# Minibinder mutations against a Providencia fimbrial protein

The target was a fimbrial protein from Providencia sp. PROV175.

Target sequence: MGKFVEVTFSGTPNLALPGFIALSTGSVASGFAVGLQNSDKTPLAIDQKGSKLTLQDGANQLRFYAYLKGEPDAIANKTIKVGPYSAVATFKLDYE

Starting binder: GSISIRLRIVNERSSRDLGDRLPIEFDITTDPDGTLRIRVILLDDDDEAIRAVVYVRISPDPSRPRRYRVTVFRAGRNSLSVEVEVEYD

All structures and binding outcomes here came from computation, and none was measured.

## The binder's first strand and adjoining loop

The first design carried V10R and was predicted to bind better than the starting binder. In the binder's first strand, valine and arginine both packed against target S86. Elsewhere, binder I5 and I38 picked up contact with target F91, while binder F26 lost it. Arginine made no new polar contact, so the reason was unclear. This design became the template, the best so far and the base for further mutations.

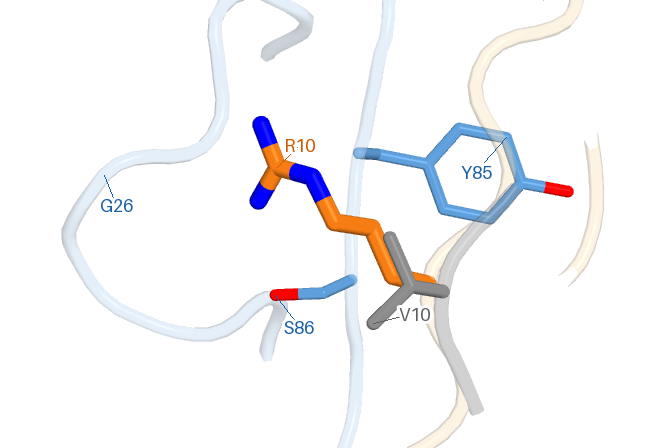
V10R near target G26, Y85 and S86, with the old side chain gray, the new one orange and target residues blue. These views use one predicted model apiece and draw its polar contacts as dashes; only those that persist from model to model count as bonds in the text.

Together, I3Y, E12Y and R21E hurt predicted binding. Binder Y3 kept isoleucine's backbone hydrogen bond and packing with target L93, and also reached target Y95. In the loop, binder E12 had grazed target P84, whereas Y12 found no lasting partner. Binder R21 had only brushed target Y67 and L68, and E21 formed a salt bridge with target K41. Binder I24, however, lost its hold on target A66. No single mutation could be blamed, and all were dropped.

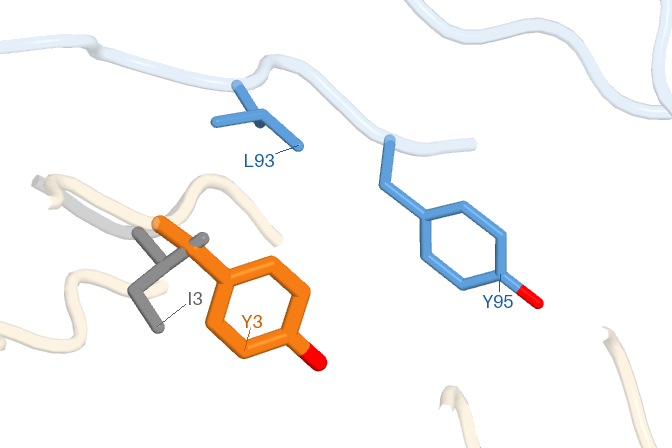
I3Y beside target L93 and Y95.

Carrying S2D, the binder was about unchanged from the template in predicted binding. Binder S2 had rested against target K92 and D94, but aspartate made no steady contact, and binder G1 and I3 lost their backbone bonds to target Y95 and L93. The tip of the strand apparently could loosen at little cost. The template stayed as it was.

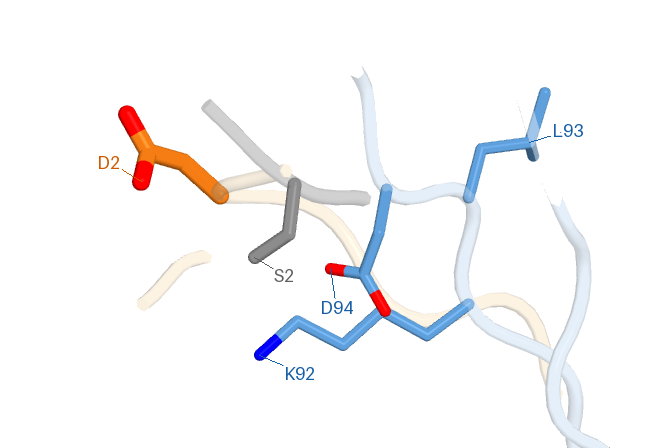
S2D with target K92, L93 and D94.

## The binder's second and third strands

The I24M design performed on par with the template in the prediction. In the binder's second strand, methionine kept both the backbone bond and the packing that isoleucine had made with target A66. One hydrophobic side chain seemed to stand in for the other, and the mutation was not kept.

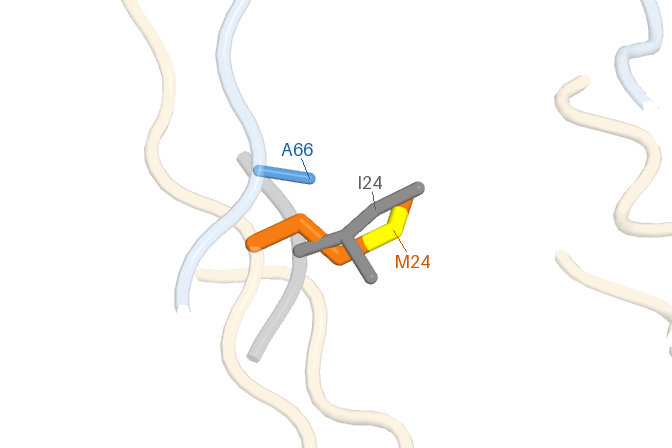
I24M next to target A66.

Introducing I38E sharply lowered predicted binding. Binder I38, in the third strand, had packed against target F91, and with glutamate there the complex could not be modelled with confidence. A charge in a hydrophobic spot would be costly to strip of water and could also disturb the binder's fold. Either was plausible, and isoleucine stayed.

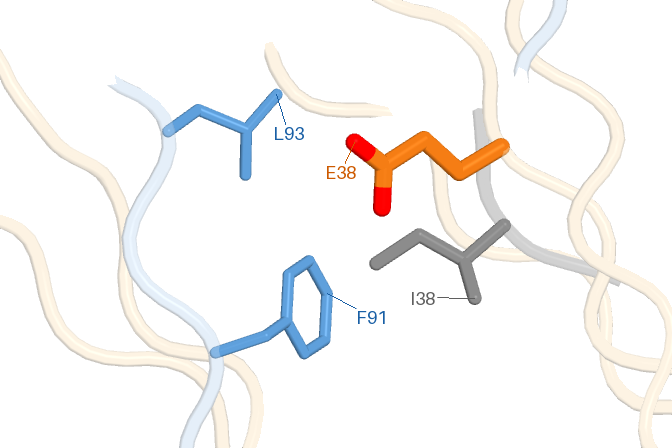
I38E laid onto the earlier design's pose, near target F91 and L93.

Next to the template, the I28H design was predicted to bind about equally well. Binder I28 had packed against target F64 and F91, with a backbone bond to target L62. Histidine instead lay against target L55 and Y95, hydrogen bonding to Y95 and pairing its backbone with target N60. The new polar contacts may have offset the lost aromatic packing. I28H was not adopted.

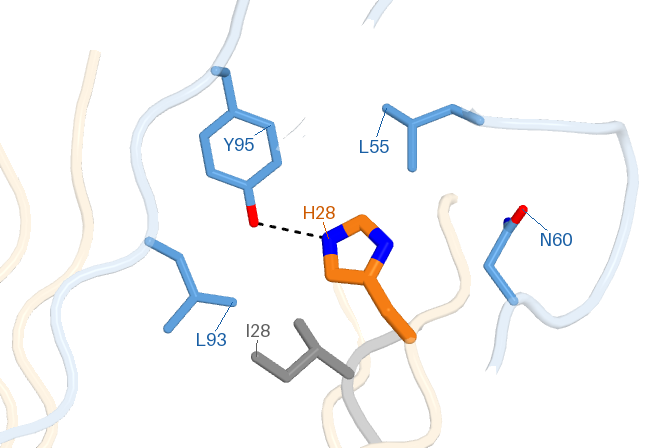
I28H with target L55, N60, L93 and Y95, the old binder laid onto the new pose.

## The strand along target F91 to Y95

The I3Q mutation hurt predicted binding. Glutamine kept the binder's backbone bond to target L93 and added a hydrogen bond to target Y95, but gave up isoleucine's packing on L93. The polar bond apparently did not repay the lost hydrophobic contact, so I3 remained.

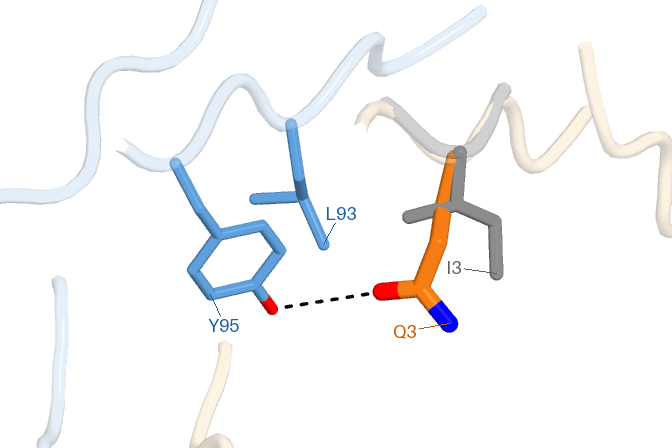
I3Q beside target L93 and Y95.

With I5Q, the binder's predicted binding was essentially that of the template. Like isoleucine, glutamine packed on target F91 and paired with its backbone. The pose shifted, with binder R21 gaining a hydrogen bond to target Q37 and binder N11 losing one to target Y85. Position 5 seemed able to accept an uncharged polar group, but the template was retained.

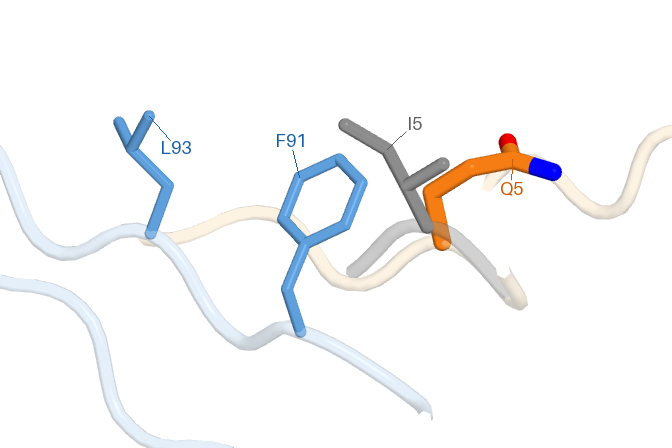
I5Q near target F91 and L93.

## The long loop and second strand

A design combining S14V, P23V and T30R performed far better than the template in the prediction. In the binder's loop, S14 had only skimmed target V82 and G83, whereas V14 packed against target F32, V82 and Y85. In the second strand, binder P23 had made glancing contacts around target Y67, whereas V23 packed on target R63 and Y65. Binder T30 had a backbone bond to target N60, while R30 only brushed target K3, L55 and G58.

The pose shifted, and binder I24 left target A66. Valine plausibly covered the hydrophobic patch better than serine, and it suits a strand better than proline, which lacks a backbone NH. The mutations were not tried separately, so none earned individual credit. All three entered the template.

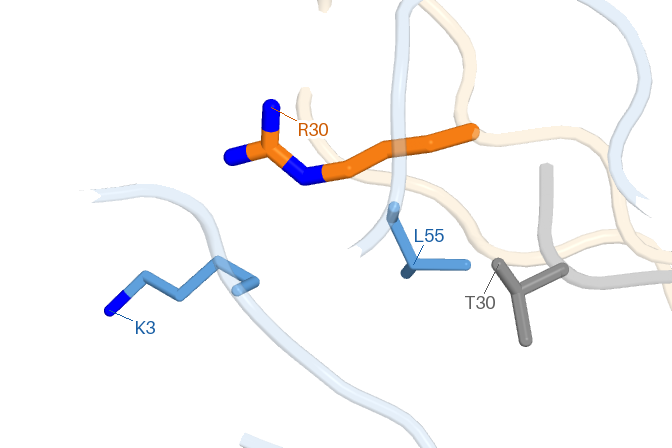
T30R near target K3 and L55, the old binder laid onto the new pose.

Introducing D20A lowered predicted binding. At this binder loop position, both aspartate and alanine made only faint contact with target A66, Y67 and L68, so the contacts did not explain the loss. Aspartate may have helped shape the loop, and it was kept.

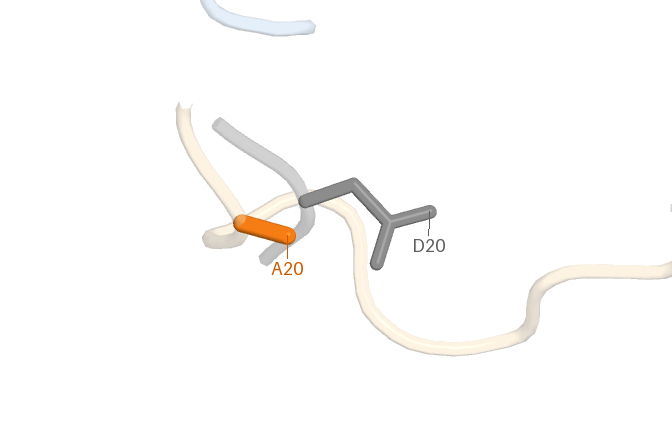
D20A, with no target residue close enough to draw.

Compared with the template, the D27L design was predicted to bind better. Binder D27, in the second strand, had hydrogen bonded to target Q61, and leucine packed against that residue instead. Binder R66 also gained a hydrogen bond to target Y95. Leucine favors strands more than aspartate does and is easier to shield from water, which may have outweighed the lost bond. D27L joined the template.

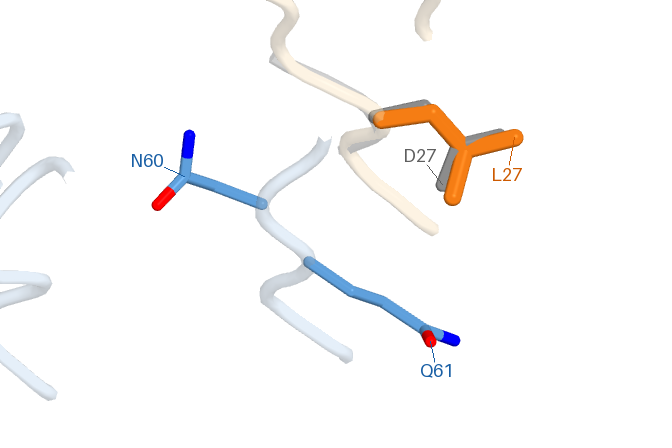
D27L beside target N60 and Q61.

## The side chains around target F91

The combination of R6H, I9V and L36S hurt predicted binding. Binder R6 had packed on target V88, but H6 sat against target K92. Binder I9 had paired with the backbone of target A87, while V9 paired with A89 and packed on F91. In the third strand, binder L36 had packed on target L55 and Y95, and serine kept only Y95, adding a hydrogen bond to it.

The first strand had slid two residues along the target, with binder I5 now pairing with target L93. Either that slip or the lost leucine packing could have been responsible, and the set was discarded.

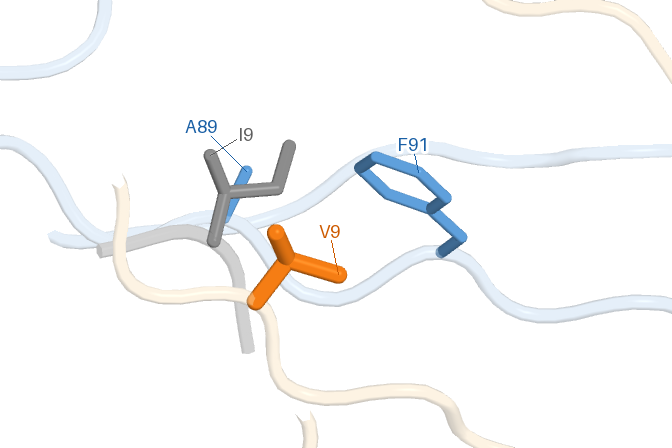
I9V with target A89 and F91, the old binder laid onto the new pose.

Carrying I5V, the binder improved on the template in predicted binding. Valine made the same backbone bond and packing with target F91 as isoleucine, so the contacts offered no explanation. Since glutamine had been tolerated earlier, the position did not seem to demand hydrophobic bulk, and the smaller residue may simply have fitted more comfortably. I5V was carried forward.

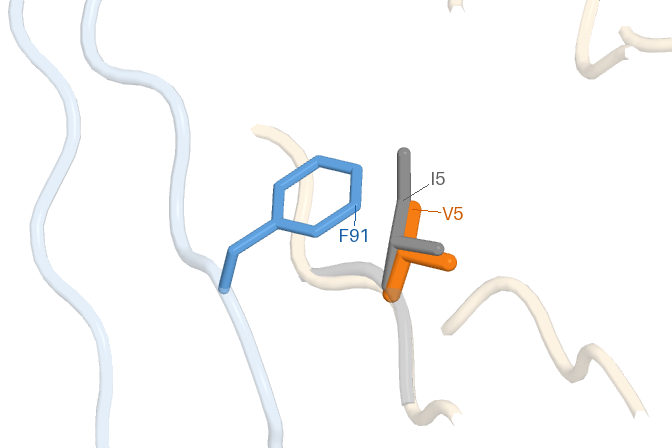
I5V against target F91.

The I24L design performed worse than the template in the prediction. By now binder I24 packed on target F9 and F64 and paired with the backbone of F64. Leucine kept the backbone bond and the F9 contact but traded packing on F64 for F91. Binder D20 also lost the packing on target L68 and hydrogen bond to target Y85 that it made in this template. Side-chain shape probably mattered here, although methionine had been neutral in the earlier pose. Isoleucine stayed.

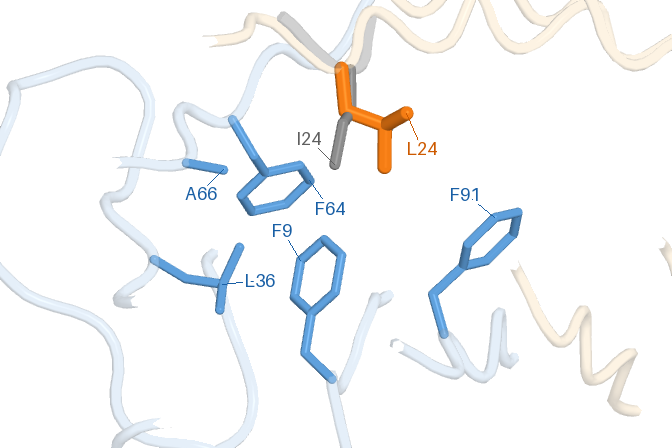
I24L among target F9, L36, F64, A66 and F91.

## The binder's later strands and the region of target Y85

Introducing T71E lowered predicted binding. Neither residue, in the binder's fifth strand, made steady contact with the target. Binder D20 again lost its contacts, and binder L36 came off target Y95, though binder I3 regained target L93. Any effect was presumably indirect, perhaps through losing a strand-favoring threonine. The mutation was dropped.

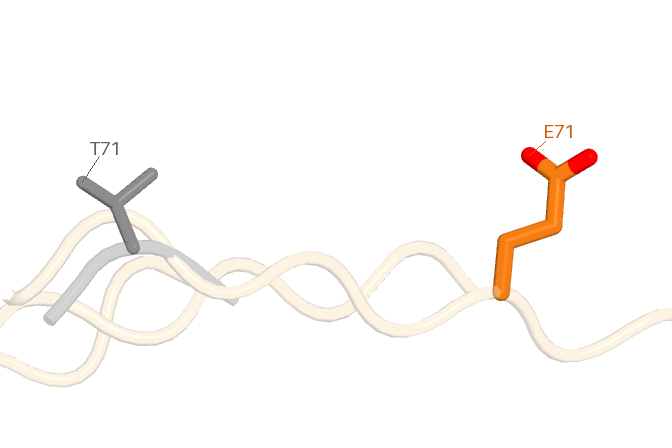
T71E with the old binder laid onto the new pose and no target residue close enough to draw.

Relative to the template, the N11R design was predicted to bind worse. At this first-strand position, arginine kept asparagine's backbone bond and packing with target Y85, but binder D20 let go of target Y85 and L68. The longer, charged side chain may have disturbed the adjoining loop, and N11 was retained.

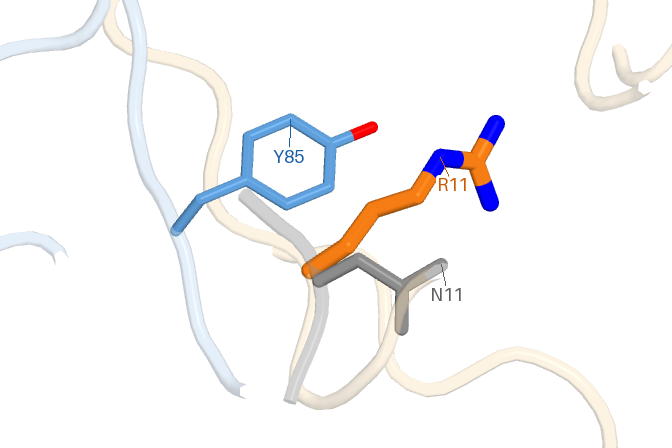
N11R beside target Y85.

The V86A mutation hurt predicted binding. This position, in the binder's sixth strand, had no steady target contact with either residue, yet the same binder D20 contacts disappeared. Alanine may have supported the binder's sheet less well. Because such different mutations shared the D20 loss, it could have been a symptom as easily as a cause. Valine stayed.

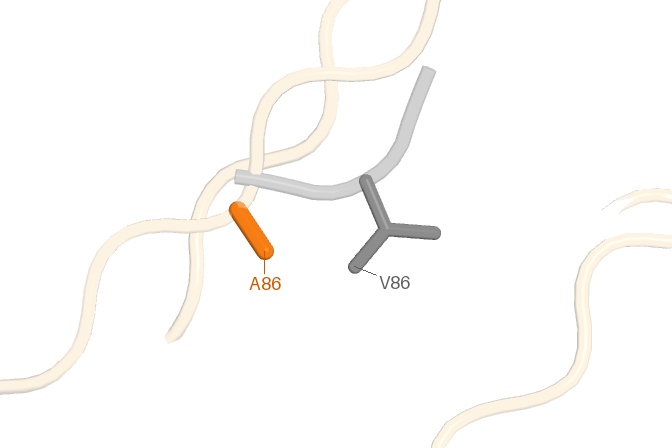
V86A, with no target residue near enough to be drawn.

With R10T, the binder fell behind the template in predicted binding. Binder R10 had packed on target S86, whereas threonine only grazed target Y85 and S86, and the binder D20 contacts were lost once more. Arginine had now outdone both valine and threonine, suggesting that a long or positively charged side chain suited this spot. It was kept.

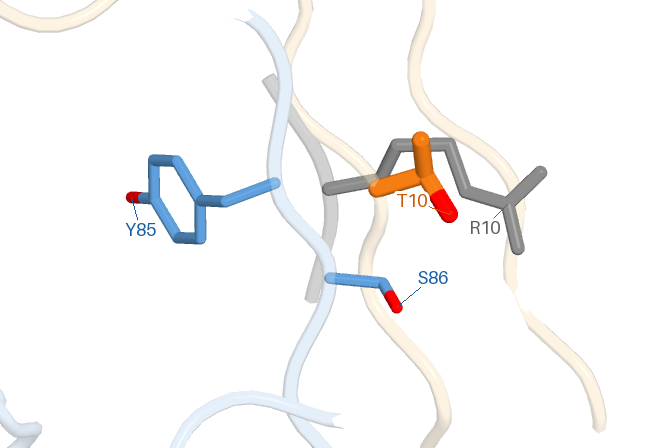
R10T near target Y85 and S86.

## What the target wants from a binder

The best design overall was the template completed by I5V. It carried I5V, V10R, S14V, P23V, D27L and T30R, and was predicted to bind far better than the starting binder, with a confidently modelled interface.

Final binder: GSISVRLRIRNERVSRDLGDRLVIEFLITRDPDGTLRIRVILLDDDDEAIRAVVYVRISPDPSRPRRYRVTVFRAGRNSLSVEVEVEYD

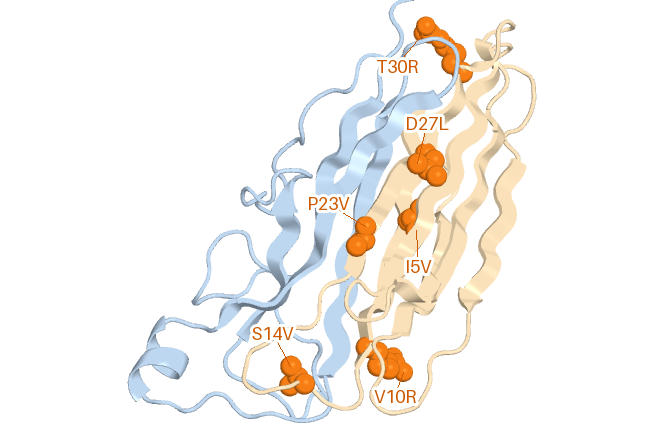
The whole final complex, target pale blue and binder pale orange, with side chains that differ from the start as orange spheres.

The predictions favored two binder strands pairing backbone to backbone with the target. Binder positions 1 to 11 ran along target Y95 to Y85, and positions 22 to 30 along target A66 to G58. Hydrophobic side chains accompanied this pairing: binder V5, L7, F26 and V40 met target F91, binder I24 met target F9 and F64, and binder I3 and L36 met target Y95.

On the binder, the preferred residues were isoleucine at 3 and 24, valine at 5, arginine at 10, asparagine at 11, aspartate at 20 and leucine at 27. V14, V23 and R30 were favored as a group. In the final model, V14 covered target F32, V82 and Y85, V23 lay on target R63 and Y65, and R30 formed a salt bridge with target D57.

The predictions argued most strongly against an acidic residue at binder position 38. They also disfavored glutamine at 3, leucine at 24, and replacing binder T71 with glutamate or V86 with alanine, even though those two made no steady target contact. Added hydrogen bonds or salt bridges did not reliably improve predicted binding, so the models favored preserving strand pairing and hydrophobic fit first.